# Side-chain swaps in a nanobody directed at a DUF4625 protein

The target is a DUF4625 domain-containing protein from a Saprospiraceae bacterium: MKKFLFLGLLLGIFMFNACKDDDTTTEPDYHAHIHSPAANSTYAVGDTVAIEVDFEDHNGGTVHHINVRIFNKSTGTEIYNQPTEPHVHSPASYTFEGTEVLDGVTPGTYTLEAKVWGHDDGVSEEVSSIDFTVN

The starting binder is a 112-residue nanobody (VHH): EVQLVESGGGLVQAGGSLRLSCVASGIVNGLNDMAWYRQPPGNERDWVATIMKYGKLYADSVKGRFTVSRDNAKNTLYLQMNSLEPEDTATYYCWDYDREIWGQGTLVTVSS

Folding the sequences together gives this model.
Amino acid sequence: MKKFLFLGLLLGIFMFNACKDDDTTTEPDYHAHIHSPAANSTYAVGDTVAIEVDFEDHNGGTVHHINVRIFNKSTGTEIYNQPTEPHVHSPASYTFEGTEVLDGVTPGTYTLEAKVWGHDDGVSEEVSSIDFTVN
Amino acid sequence: EVQLVESGGGLVQAGGSLRLSCVASGIVNGLNDMAWYRQPPGNERDWVATIMKYGKLYADSVKGRFTVSRDNAKNTLYLQMNSLEPEDTATYYCWDYDREIWGQGTLVTVSS
Repeated sequence: MKKFLFLGLLLGIFMFNACKDDDTTTEPDYHAHIHSPAANSTYAVGDTVAIEVDFEDHNGGTVHHINVRIFNKSTGTEIYNQPTEPHVHSPASYTFEGTEVLDGVTPGTYTLEAKVWGHDDGVSEEVSSIDFTVN
Repeated sequence: EVQLVESGGGLVQAGGSLRLSCVASGIVNGLNDMAWYRQPPGNERDWVATIMKYGKLYADSVKGRFTVSRDNAKNTLYLQMNSLEPEDTATYYCWDYDREIWGQGTLVTVSS
């Protein structure tokens, strides 16, 4: 009799997870909040930039894919691209952390671009960005 | 034109408390996603807390001591700061994620 109670609990948990967390009924509402670097911050060549971006689905669904990169705003020269796979499959939110040493970069304005998207490329894509200066 | 104005900063002894306010002008339907940042003397701005429709996030250095909240009827964001430490000394800024604007800042000095 105890074994039947465990089966009932497991079935309940399974059905709840399968029905809600798989995004079957709700369009995603993705947001990317760039915690670091702060918008309009200033660094020197040779500094280390801490990178922290919080990705969320405000409708409680799954964060499927993310990308974080940094490029020179004037030239488009990329100085950082996340070293990890875009596909994260994280329930509700995902926090990206990284660092970049600004050695050998040209002084100027740089953009950190944070992108989050759905199961398929080009679906429910959200892009956020901030600028910072390297002197 | 939307502007953010912080207030409530000042000098406080270690172990003390302060409540910061950020009033948003020109916002029609309350606040969306907002954050508090702080800039210690001689350093970059550090993220402190974010408030969103569905939750709140805190930097590890302030968890359990600081609480972010808002009053959408007043278009006001708050930061309750308890158990203040000298390392909390900074100019505190609010940030509006959607509009990408900073407030002017309010100085908090925590003395030993």

Residues are numbered sequentially along each chain, without an antibody scheme. All structures and binding outcomes are computed, not measured.

The site centres on target strands bearing histidines (H31, H33, H35) and acidic residues (D54, E56), with A38, A39 and H58 in adjoining loops. The binder's CDRs meet H31, H33, D54, E56 and H58, while its framework residues Y37, W47 and W102, together with W95 of CDR3, cover target H35, A38 and A39. Each mutant is compared with the reference, the best design up to that point, which is initially the starting binder.

## L57→V

The predicted verdict on L57→V is a severely impaired binder. In the reference, L57 of CDR2 rests against target D54, whereas the mutant has no reliable docked position. Valine is shorter and branches nearer the backbone, so it may fail to reach D54. Leucine stays.

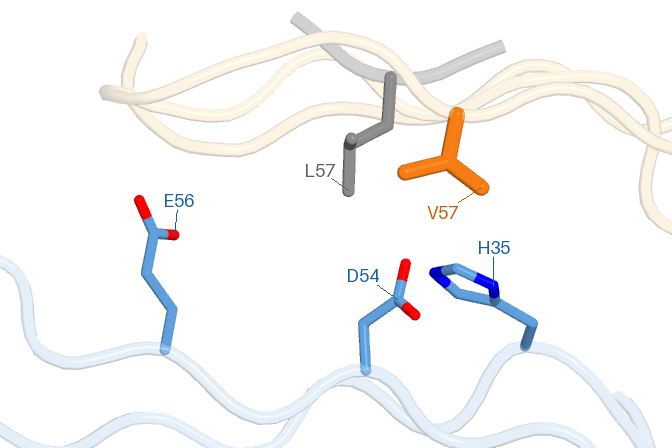
Binder swap L57→V, with the old side chain in gray, the new one in orange, and target H35, D54 and E56 in blue. Throughout, dashed lines are the polar contacts of just the one model drawn; some don't hold up in repeat predictions, and the text doesn't count them.

## Y54→W + L57→E + Y97→I

With Y54→W + L57→E + Y97→I, the binder is predicted to grip the target far worse. The original residues lie against target H58, D54 and H33, respectively, and the mutant cannot be placed with confidence. A glutamate beside target D54 could be repelled, but the effects of these swaps cannot be separated, and none is kept.

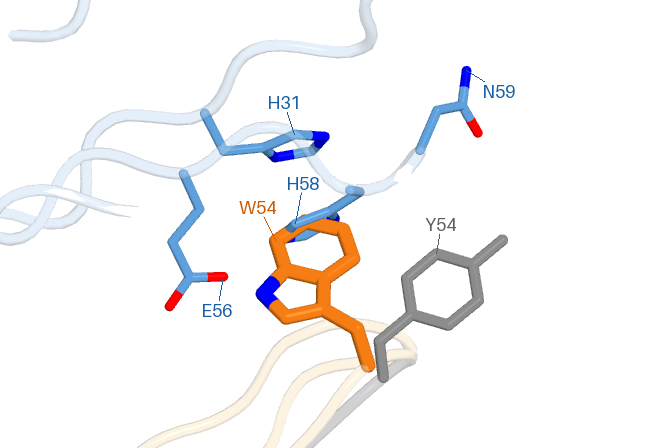
Y54→W overlaid on the reference pose, near target H31, E56, H58 and N59.

## D33→Y

As a result of D33→Y, much of the predicted affinity is lost. D33 of CDR1 hydrogen-bonds to target H31 and H33 and lies against the latter; with tyrosine, no dependable complex emerges. A compact carboxylate suits neighbouring histidines, and a bulky neutral ring probably cannot reproduce that arrangement. Aspartate is retained.

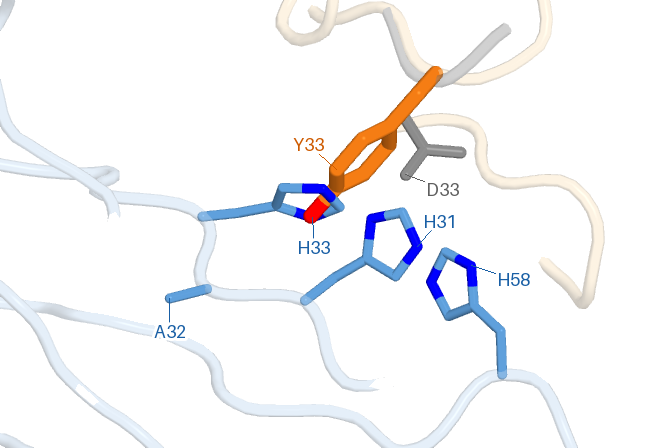
D33→Y overlaid on the reference pose, beside target H31, A32, H33 and H58.

## D33→L + M52→I + Y54→A

For D33→L + M52→I + Y54→A, the computed verdict is a greatly weakened binder. Leucine cannot form the side-chain hydrogen bonds of binder D33. The other swaps alter M52, which lies across target H33 and E56, and remove the ring that meets target H58. The mutant's placement is uncertain, no single swap can be blamed, and the reference stands.

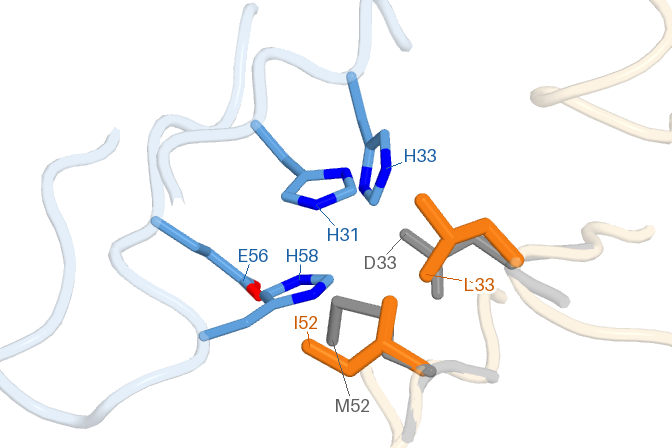
D33→L + M52→I superimposed on the reference pose, with target H31, H33, E56 and H58.

## T50→S

With T50→S, the modelled grip is far worse. T50 of CDR2 only grazes target H33 and H35, yet removing its methyl group leaves no convincing binding mode. Such slight contacts do not explain so large a loss. Threonine stays.

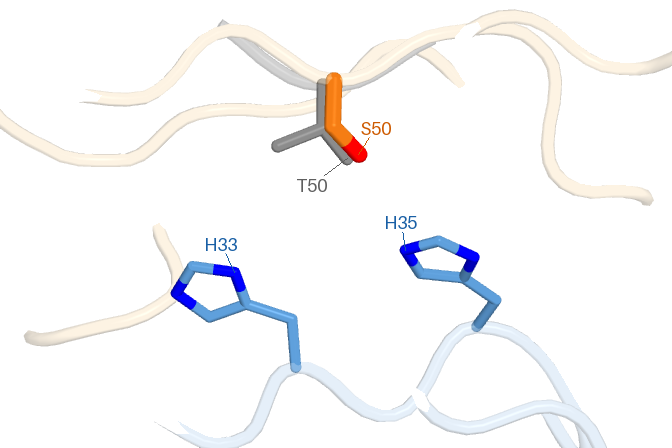
T50→S beside target H33 and H35.

## Y54→N

As a result of Y54→N, predicted affinity is neither appreciably gained nor lost. The CDR2 tyrosine leans on target H58; asparagine keeps that contact and adds a hydrogen bond to the H58 backbone. The new bond may compensate for the smaller surface, but without a clear advantage the swap is not carried forward.

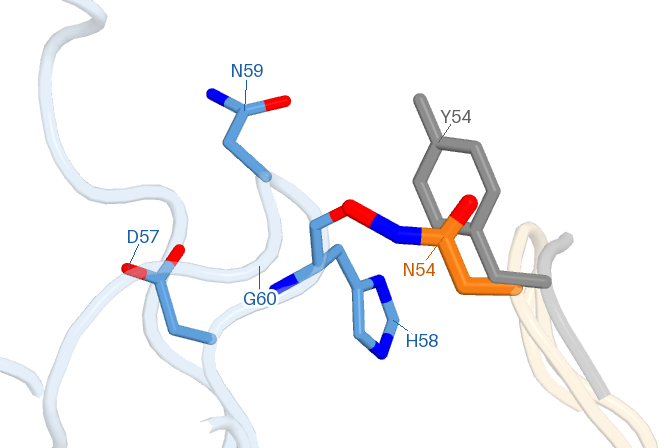
Y54→N beside target D57, H58, N59 and G60.

## T50→V + Y97→I + E100→Q

The T50→V + Y97→I + E100→Q mutant is predicted to be a much poorer binder. It gives up the hydroxyl of T50, the CDR3 ring that meets target H33, and the charge of E100, which just brushes target S129. No trustworthy pose shows which change matters most, and all are dropped.

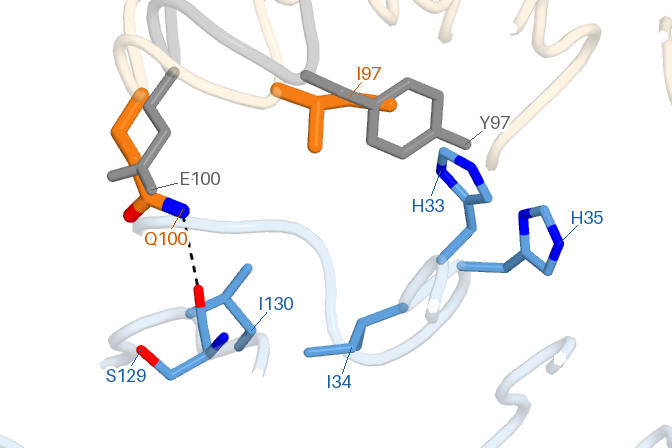
Y97→I + E100Q's glutamine, with target H33, I34, H35, S129 and I130.

## E100→D

With E100→D, the binder is expected to hold the target far less well. E100 of CDR3 makes only glancing contact with target S129, and the aspartate mutant has no well-defined bound position. Drawing the charge closer to the backbone might disturb the loop, although the contacts offer no explanation. The reference is unchanged.

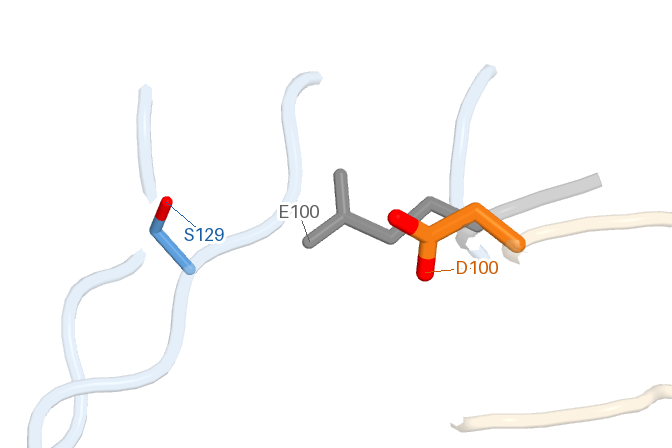
E100→D near target S129.

## D33→L + L57→F + Y97→H

As a result of D33→L + L57→F + Y97→H, computed affinity falls steeply. The swaps remove the carboxylate bonded to target H31 and H33, enlarge the residue against target D54, and put a smaller, more polar ring by target H33. The mutant docks unreliably and is set aside. Every mutant so far lacking binder D33 fares badly, which suggests that its loss contributes here.

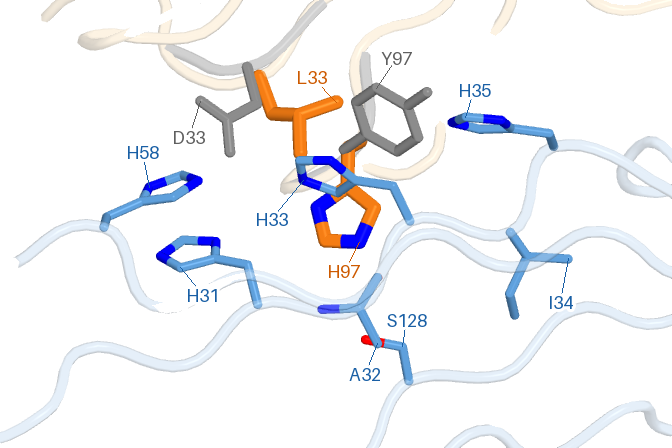
D33→L + Y97→H laid onto the reference pose, with target residues including H31, H33, H35 and H58.

## T50→Y

The modelled verdict on T50→Y is a badly impaired binder. The light contact of threonine with target H33 and H35 gives way to an unresolved binding mode. Since both the smaller serine and the larger tyrosine do poorly, this position may depend on the particular size and shape of threonine, which is kept.

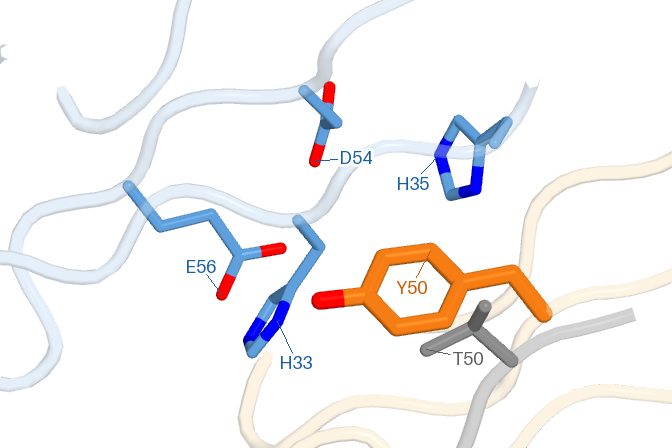
T50→Y among target H33, H35, D54 and E56.

## Y54→D

With Y54→D, the predicted grip is far weaker. Tyrosine sits against target H58, while the aspartate mutant finds no credible pose. Asparagine, nearly the same size, is tolerated here, so negative charge is the likely problem, perhaps through repulsion by target E56. Tyrosine remains.

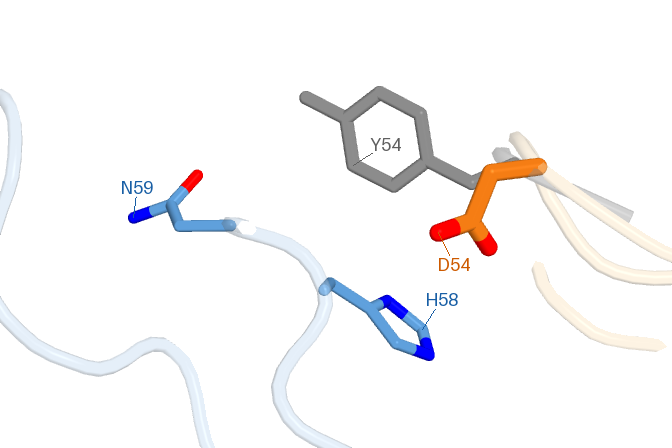
Y54→D beside target H58 and N59.

## Y97→F

As a result of Y97→F, predicted affinity is gained. Tyrosine contacts target H33, whereas phenylalanine meets both H33 and H35, and binder T50 acquires a hydrogen bond to H35. Removing the hydroxyl may let the ring settle more closely against these histidines. This mutant becomes the reference.

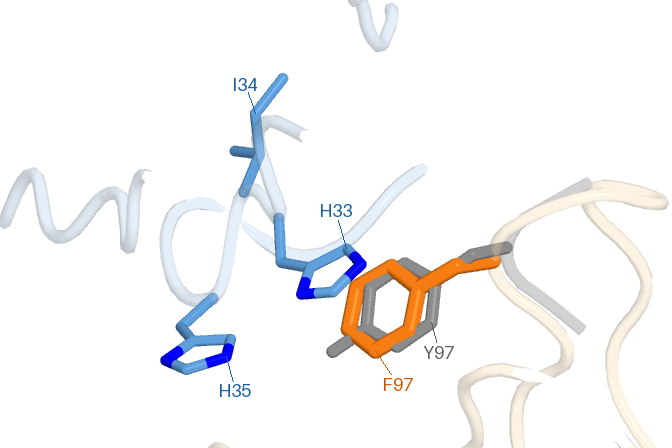
Y97→F beside target H33, I34 and H35.

## M52→S + K53→T + F97→Y

For M52→S + K53→T + F97→Y, the computed verdict is an improved binder. Where M52 lies across target H33 and E56, serine instead hydrogen-bonds to E56. K53 has no persistent partner on the target, but threonine rests against H58. Binder Y54 also shifts from target H58 to E56, A92 and S93.

Restoring Y97 gives up the ring's contact with target H35, and the hydrogen bond from binder T50 disappears. Because this reverses a favourable swap, the gain plausibly comes from the CDR2 pair, whose short hydroxyl side chains suit a polar surface, although neither is tested alone. The mutant, with all three swaps, becomes the reference.

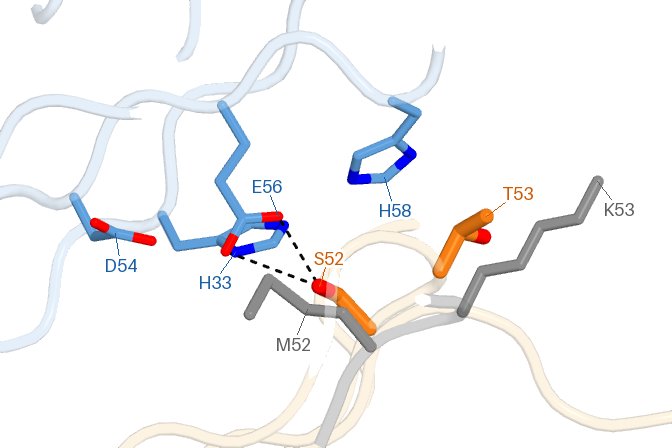
M52→S + K53→T with target H33, D54, E56 and H58.

## E100→K

With E100→K, the binder is predicted to grip the target better. Glutamate scarcely reaches target S129, whereas lysine hydrogen-bonds to both its side chain and its backbone. A long, flexible chain ending in a donor can engage a backbone carbonyl, which neither glutamate nor aspartate can do, and this may account for the gain. The mutant is the new reference.

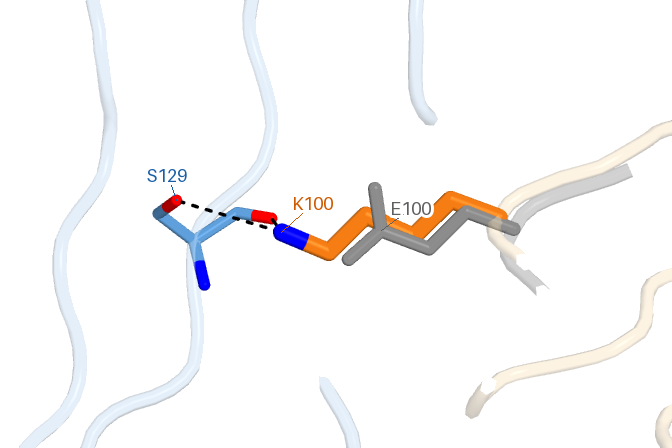
E100→K near target S129.

## Y97→L

As a result of Y97→L, a large share of the modelled affinity is lost. The tyrosine ring lies against target H33, and with leucine the binder can no longer be positioned reliably. Phenylalanine serves well here, so the flat ring probably matters more than the hydroxyl. The swap is not kept.

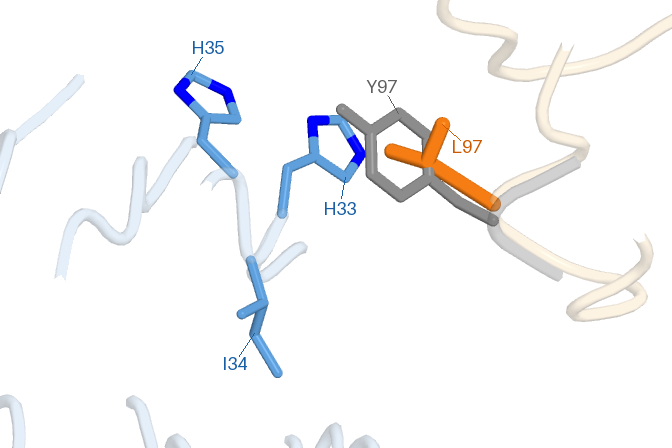
Y97→L overlaid on the reference pose, beside target H33, I34 and H35.

## The resulting design and what the target favours

The best design carries M52→S + K53→T + E100→K and is predicted to bind far better than the starting nanobody. Its sequence is: EVQLVESGGGLVQAGGSLRLSCVASGIVNGLNDMAWYRQPPGNERDWVATISTYGKLYADSVKGRFTVSRDNAKNTLYLQMNSLEPEDTATYYCWDYDRKIWGQGTLVTVSS

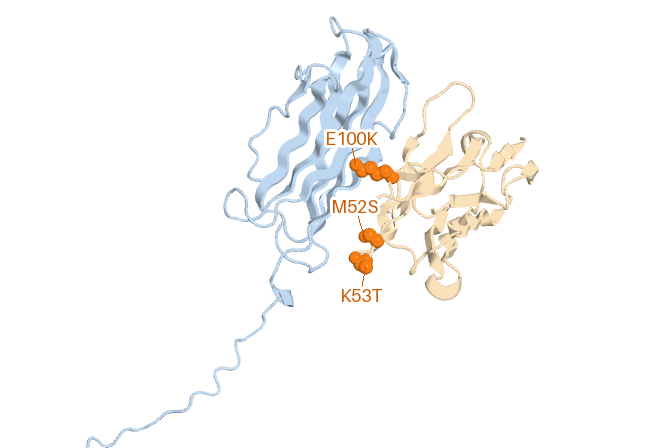
The whole final complex, with the target in pale blue, the binder in pale orange, and the side chains from M52→S + K53→T + E100→K as orange spheres.

Its interface is modelled with confidence. Binder T53 now hydrogen-bonds to target H58, and binder Y54 touches H58 as well as E56, A92 and S93. Framework E44 lies against target S41 and T42 and bonds to the T42 backbone.

The predictions favour meeting the target's histidines with aspartate at binder position 33 and tyrosine or phenylalanine at 97. Binder Y37, W47, W95 and W102 provide an aromatic surface for target H35, A38 and A39, with Y37 and W102 also bonding to the target backbone, though none of these is varied. In CDR2, the favoured combination is threonine at 50, small hydroxyl residues at 52 and 53, and leucine at 57. Position 54 takes tyrosine or, in the starting background, asparagine. At 100, lysine supplies a donor that reaches target S129.

The predictions argue against replacing D33, resizing T50, shortening L57, exchanging the ring at 97 for an aliphatic chain, or placing aspartate at 54 or 100.